Designing a nanobody against a Cytophagales response regulator

The target is a Cytophagales response regulator with CheY-like receiver, AAA-type ATPase and DNA-binding domains.

Target sequence, possibly a single domain: MRKRVLIVEDDYFVRTLLNFLLKEQFEVVTVENGHKGLIWMDKGNLPDLILSDIDMPQLDGFDLLNHLKRSGYYRDIPVIMLTGFDDSATKDRCMTAGAAGCLTKPFNPPDLLKAINLVIDNHKQSVADA

Starting nanobody, numbered sequentially along the chain: QVQLQESGGGLVQAGGSLRLSCAASGSMFSIFLEGWYRQAPGKEREFVAGIFIDGSTEYADSVKGRFTISRDNAKNTVYLQMNSLKPEDTAVYYCAVLALTYDPSTGKILGAVIYWGQGTQVTVSS

Predicted complex (target, then binder):
């Protein structure tokens, strides 16, 4: 059964690229902001992983992550953050906030796919052992 | 490498029309997405319109129904037809291209690069 990835990304180029790179291996759902992502999940949809941009208008990626981690229903969904900043402070902030990973844009496509698969495989093992 | 040259910007009255052109040259065989972004003074650059390799299009909500993106493959040129222009459309418009690199023996995607034009000014007066 194909794993489902929710992509939260407001930029058309980045969102379309991510969908194209991932749709061969995953069931892909894209939304343009965190609010639409929450609406999609509140309708009873559950992704296996969320790939979220940090810098979004209104509900940014850290706001979304914090909301998910407060929920008993959503807190176990792994979140990989996408950032335009390649610095240790941003990466540390992602991990401290509870993200499963932090990737810099623009992406290296093989590294992106590797990171997603690693996070999904580790989360699958944790859930199975619980 | 891809080089992009925008043209067609200028001054126009509100309600008027302009057609922007973006001519692409260089290594063209890996173009994945083409589009237009704009940046108004004091604002961040924002997406306007895009066209995917399969011909499908996407528009920012603020321009839907007024702007049309199209591509002439023979000329390697992308167009943005801008109708019913408003003062809030005033910005520098940038052509953008997302290009992919492939392993020629496997067809696997190895990289993705975004190329930008220098920008063309569009000014809409009331």
């Amino acid at each position: 059964m194909r794993k489902r990835v929710l992509i939260v990304e407001d930029d058309y180029f980045v969102r379309t690229l991510l969908n194209f790179l991932l749709k061969e291996q995953f069931e892909v759902v894209t939304v343009e902001n965190g609010h639409k992502g929450l609406i999609w999940m509140d309708k009873g949809n559950l992704p296996d992983l969320i790939l979220s941009d940090i810098d979004m208008p209104q509900l940014d990626g850290f706001d979304l992550l914090n909301h998910l981690k407060r929920s008993g229903y959503y807190r176990d969904i792994p979140v990989i953050m996408l950032t335009g900043f390649d610095d240790s402070a941003t990466k540390d902030r992602c991990m401290t906030a509870g993200a499963a990973g932090c990737l810099t844009k623009p992406f290296n496509p093989p590294d992106l796919l590797k990171a997603i698969n690693l996070v999904i495989d580790n989360h699958k093992q944790s859930v199975a052992d619980a | 490498q891809v080089q992009l040259q925008e043209s067609g910007g200028g001054l126009v009255q509100a309600g008027g029309s302009l057609r922007l052109s973006c001519a692409a040259s260089g290594s063209m065989f890996s173009i994945f997405l083409e589009g237009w972004y704009r940046q108004a003074p004091g604002k961040e650059r924002e997406f306007v319109a895009g066209i995917f390799i399969d011909g499908s299009t996407e528009y920012a909500d603020s321009v839907k129904g007024r702007f049309t993106i199209s591509r002439d493959n023979a000329k390697n040129t992308v167009y943005l037809q801008m109708n019913s222009l408003k003062p809030e459309d005033t910005a520098v418009y940038y052509c953008a291209v997302l290009a992919l690199t492939y392993d020629p023996s496997t067809g696997k995607i190895l990289g993705a690069v975004i190329y930008w034009g220098q920008g063309t000014q569009v000014t809409v007066s009331s």

Every structure and binding outcome here is a computed prediction, and none is measured in an experiment.

1. The first variant carries L33->G, A96->L and G111->D. Binder L33 rests against target Y12, F13 and T16, while A96 meets target F13 and G111 grazes target P109. Which binds more strongly, the variant or our baseline, the starting nanobody? Prediction: The baseline. G33 keeps only a trace of contact with target F13, L96 still meets that ring, and D111 skims target F107 and P109. Binder F47 and F52 gain aromatic contacts, but I109 loses target F20 and L21. Removing the leucine at 33 may be costly, though the three mutations cannot be judged separately.

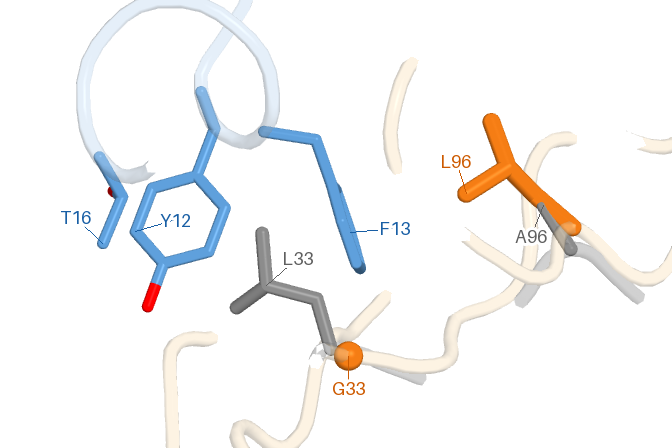
L33->G and A96->L, with old side chains gray, new ones orange, and target Y12, F13 and T16 blue. Throughout, dashed lines are the polar contacts of just the one model drawn; the description keeps to bonds found in a majority of the models.

2. Binder F32 lies against target T16, L17 and F20, and L98 against target F13 and L17, while G35 and I114 brush target F13. Gain, loss or no change from F32->L, G35->S, L98->A and I114->V? Prediction: A large loss. The variant cannot be placed reliably on the target, so its contacts are unknown. Shrinking three hydrophobic side chains at once probably removes too much packing.

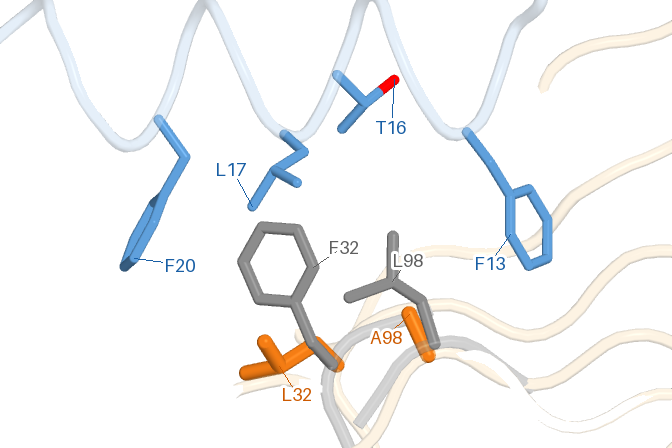
F32->L and L98->A, overlaid on the baseline pose beside target F13, T16, L17 and F20.

3. Now take L33->D, I51->L, L98->F and L110->V. Binder L33 and L98 both contact target F13 and nearby helix residues; I51 just reaches target Y12, and L110 skims target N108, P109 and P110. Would you say this variant binds more tightly or more loosely? Prediction: Far more loosely, with no dependable bound arrangement. A charge buried at 33 or a bulky ring at 98 could each upset this nonpolar patch.

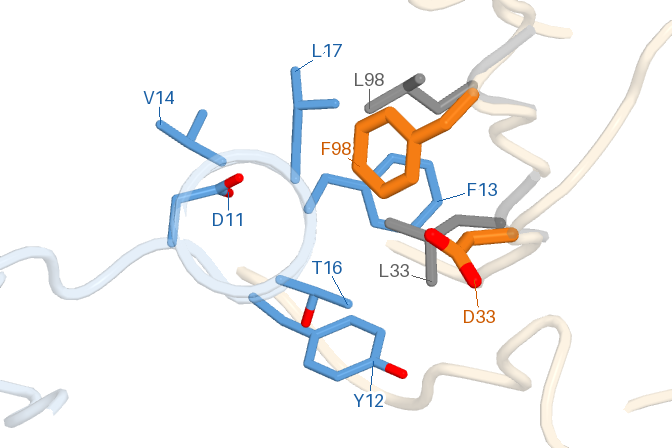
L33->D and L98->F, overlaid on the baseline pose near target Y12, F13, T16 and L17.

4. Binder G50, in CDR2, lightly touches target Y12. Rank G50->L against the baseline: which binds more strongly? Prediction: The baseline, by a wide margin. No convincing complex emerges, and here a single mutation is responsible. Glycine has no side chain, and it may leave space that the target's tyrosine needs.

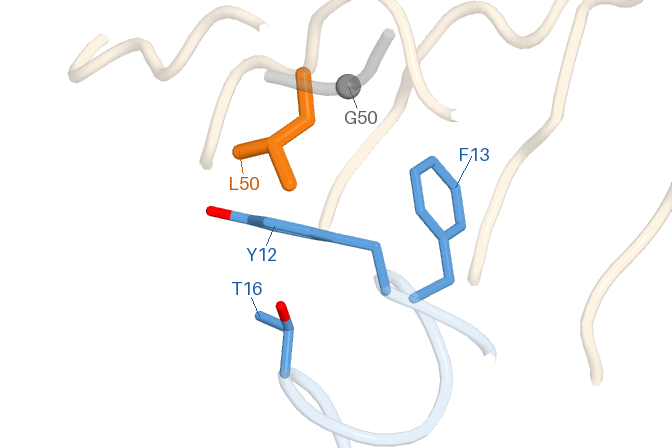
G50->L beside target Y12, F13 and T16.

5. In CDR3, A96 contacts target F13 and V97 grazes it; I109 sits against target F20, L21 and P109, and G111 brushes that proline. Gain, loss or no change from A96->I, V97->L, I109->Q and G111->S? Prediction: A large loss, leaving the binding geometry uncertain. Polar glutamine may suit the hydrophobic site poorly, and branched isoleucine at 96 may crowd target F13.

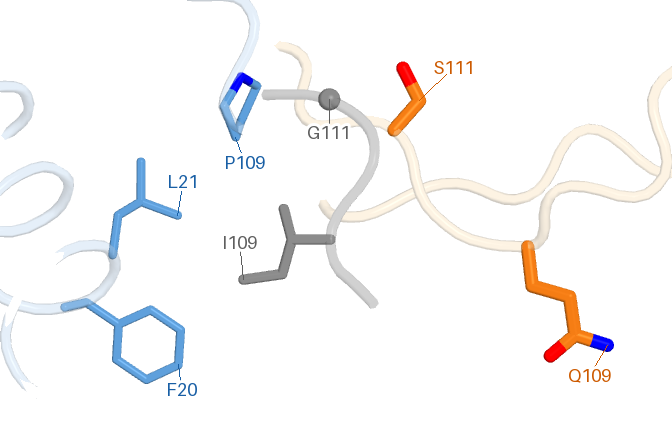
I109->Q and G111->S, overlaid on the baseline pose beside target F20, L21 and P109.

6. G50->Y puts an aromatic ring where the binder's glycine just reaches target Y12. Could you tell me whether binding tightens or loosens? Prediction: It loosens greatly, and the variant has no trustworthy placement. With leucine and tyrosine faring alike, the likely problem at position 50 is bulk, whether aliphatic or aromatic.

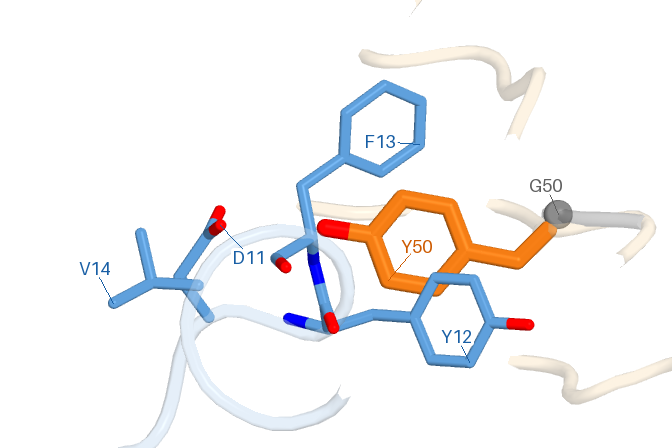
G50->Y, overlaid on the baseline pose beside target D11, Y12, F13 and V14.

7. Consider L33->M, I51->L, L110->I and G111->I. Binder L33 contacts target Y12, F13 and T16; I51 skims target Y12, and L110 and G111 graze the surface around target P109. Which ranks higher, variant or baseline? Prediction: The baseline binds far more strongly. There is no reliable complex to explain why. Three mutations are conservative, so bulk at 111 is one suspect, but methionine could also fit poorly at 33.

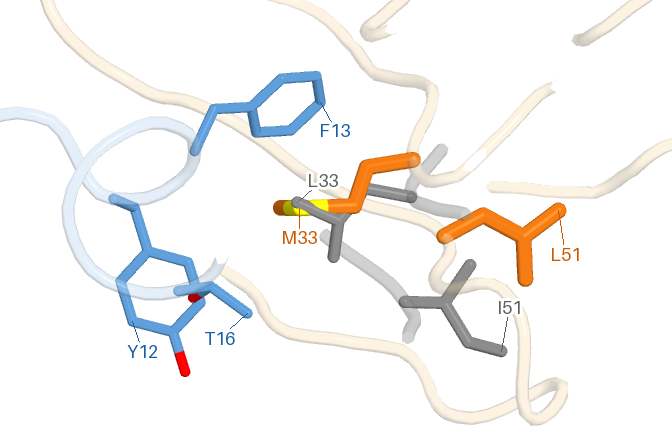
L33->M and I51->L beside target Y12, F13 and T16.

8. Binder A112 rests on target L17, while G35, I51 and L110 make glancing contact around target F13, Y12 and P109, respectively. Gain, loss or no change from G35->W, I51->Y, L110->W and A112->W? Prediction: A large loss, with no credible binding position. Four large rings probably demand more room than is available, especially where they replace glycine and alanine.

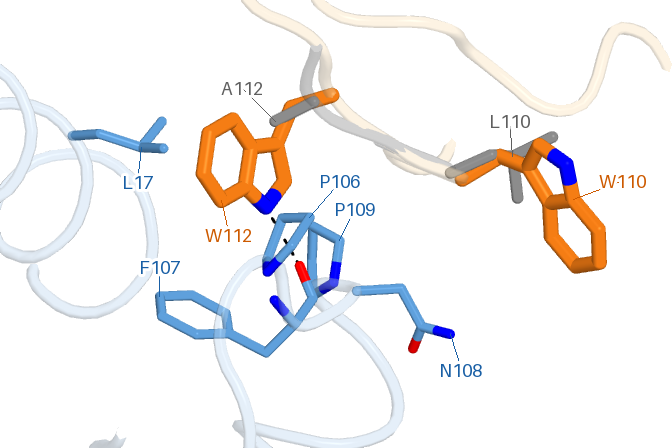
A112->W and L110->W beside target L17, P106, F107, N108 and P109.

9. L98->I moves a branch point in the CDR3 side chain that contacts target F13 and L17. Would you expect tighter or looser binding? Prediction: Tighter, and this variant becomes the baseline. I98 keeps both partners. Binder F47 and I114 now also press against target F13, and Y37 hydrogen-bonds to its backbone. Binder F32 loses target L17, while binder E58 no longer sits near the like-charged target E32. The altered shape seems to let neighboring residues settle better around the target helix.

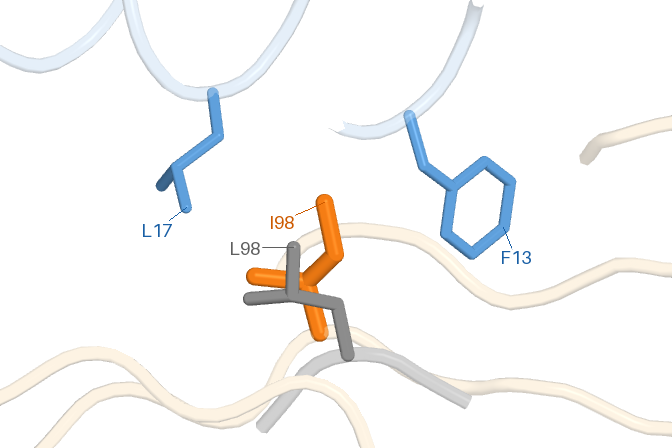
L98->I beside target F13 and L17.

10. Binder F32, in CDR1, now contacts target T16 and F20. Rank F32->I against the baseline: which is stronger? Prediction: The baseline. I32 keeps target F20 but loses T16. Binder F52 picks up target F20, while I114 loses its packing against target F13. A broad ring probably spans the two helix turns better than a short, branched side chain.

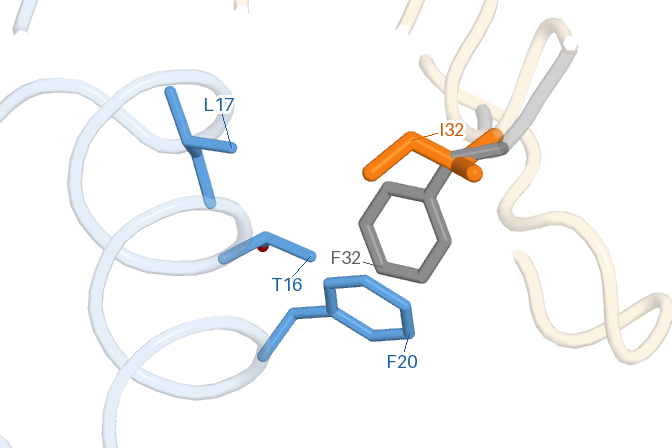
F32->I beside target T16, L17 and F20.

11. In CDR3, T101 has no lasting target contact, I109 meets target F20, L21 and P109, and G111 grazes that proline. Gain, loss or no change from T101->R, I109->V and G111->E? Prediction: A gain, and all three enter the baseline. V109 keeps target L21 and P109 but gives up F20, E111 still only grazes the proline, and R101 finds no steady partner. These contacts do not explain the improvement.

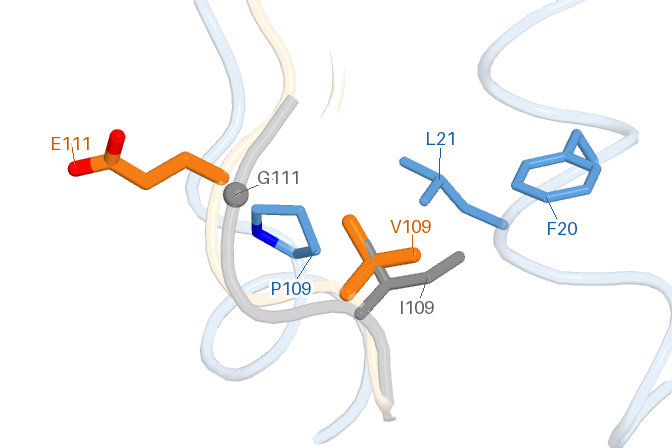
I109->V and G111->E beside target F20, L21 and P109.

12. Next come F32->W, E34->M, S105->R and L110->I. Binder F32 spans target T16 and F20, E34 brushes target F13, S105 has no regular partner, and L110 skims target N108 to P110. Would you say binding is tighter or looser? Prediction: Tighter, and all four are carried forward. Each position keeps its contact pattern, while binder I114 gains target V14. A broader ring at 32 or removal of a charge near target F13 could help, but neither is tested alone.

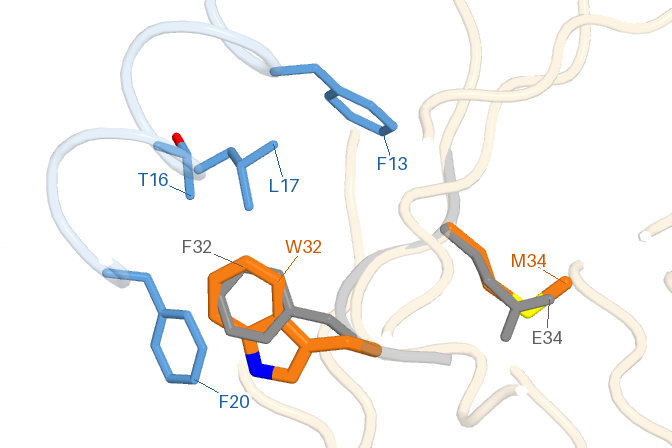
F32->W and E34->M beside target F13, T16, L17 and F20.

13. Binder L33 contacts target F13 and T16, Y102 grazes target F20, A112 meets target L17, and I114 covers target F13 and V14. How does a variant with L33->V, Y102->R, A112->G and I114->V rank against the baseline? Prediction: The baseline binds more strongly. V33, G112 and V114 lose target T16, L17 and V14, respectively, and R102 still grazes target F20. G112 gains a backbone-to-backbone hydrogen bond with target F107. Binder I98 adds target T16, V113 adds target P106, and V109 trades target P109 for F20. These gains apparently fail to repay the lost packing.

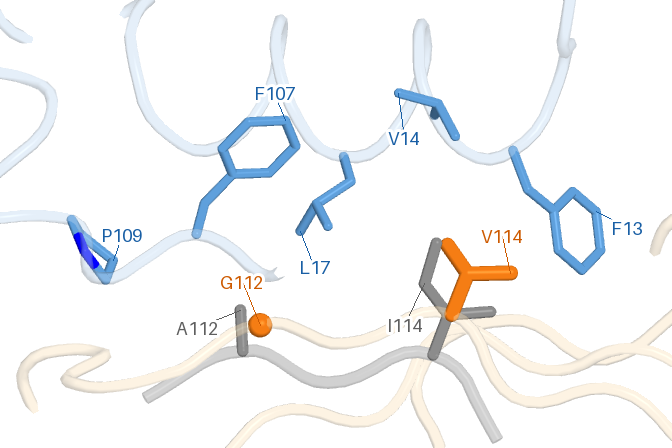
I114->V and A112->G beside target F13, V14, L17, F107 and P109.

14. Binder G35 and E111 lightly touch target F13 and P109, respectively; A112 rests on target L17, and I114 on target F13 and V14. Gain, loss or no change from G35->P, E111->G, A112->L and I114->D? Prediction: A large loss, without a dependable complex. Aspartate against a nonpolar surface, crowding at 112 and a backbone strained by proline are all plausible causes.

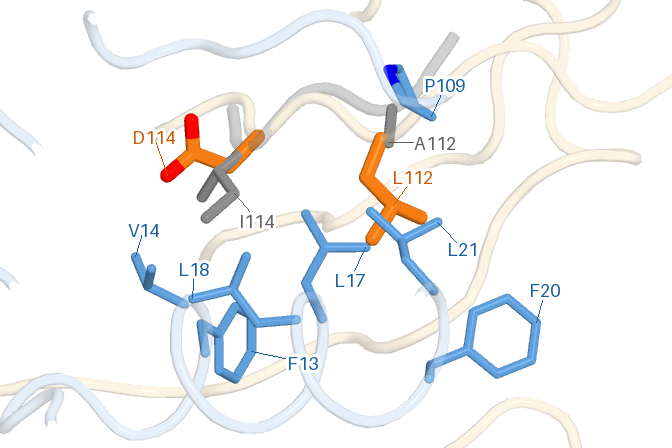
A112->L and I114->D, overlaid on the baseline pose near target F13, V14, L17, L21 and P109.

15. T57->A trims a CDR2 residue that has no persistent target contact. Could you tell me whether it binds more tightly or more loosely? Prediction: Neither; it binds about as well, and the baseline stays. A57 also lacks a steady partner, which probably explains the indifference.

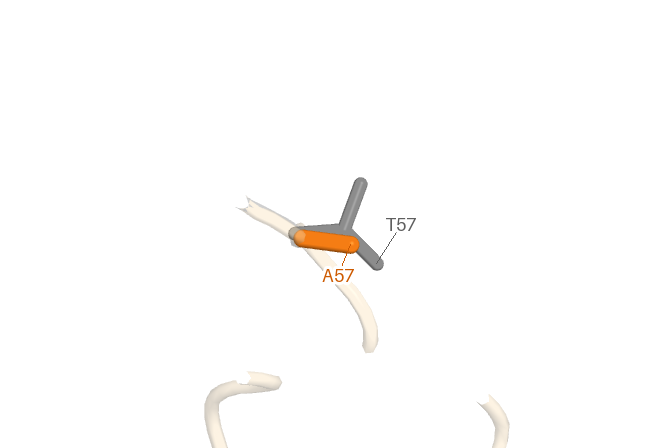
T57->A, with no target residue near enough to be drawn.

The best design overall is variant 12, predicted to bind far better than the start. It carries F32->W, E34->M, L98->I, T101->R, S105->R, I109->V, L110->I and G111->E.

Final sequence: QVQLQESGGGLVQAGGSLRLSCAASGSMFSIWLMGWYRQAPGKEREFVAGIFIDGSTEYADSVKGRFTISRDNAKNTVYLQMNSLKPEDTAVYYCAVIALRYDPRTGKVIEAVIYWGQGTQVTVSS

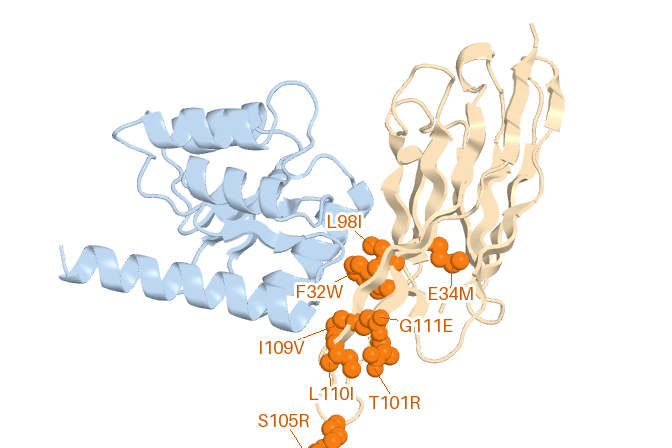
The final complex, with the target pale blue, the binder pale orange and side chains that differ from the start as orange spheres.

What, then, does this target want? The predictions favor a closely fitted hydrophobic surface along its helix from Y12 to L21. Target F13 is the hub, surrounded by binder L33, Y37, F47, A96, I98 and I114. Binder F47 and E58 also meet target Y12, and F52 meets target T16. Polar contacts flank this patch: binder Y37 hydrogen-bonds to target D11 and the F13 backbone, and binder K108 forms a salt bridge with target E24.

Single mutations give the clearest predicted preferences in the binder: isoleucine over leucine at 98, an aromatic ring at 32 across target T16 and F20, and glycine over bulky residues at 50. Combined mutations suggest, less firmly, keeping leucine at 33, alanine at 96 and 112, and isoleucine at 114. They also favor a branched hydrophobic residue at 109, facing target L21 and P109, while binder L100 covers target F20.

The predictions argue against crowding the small positions, trimming several packing side chains together, or putting aspartate at 33 or 114. New charges appear to be tolerated away from the core of the interface, at binder positions 101, 105 and 111.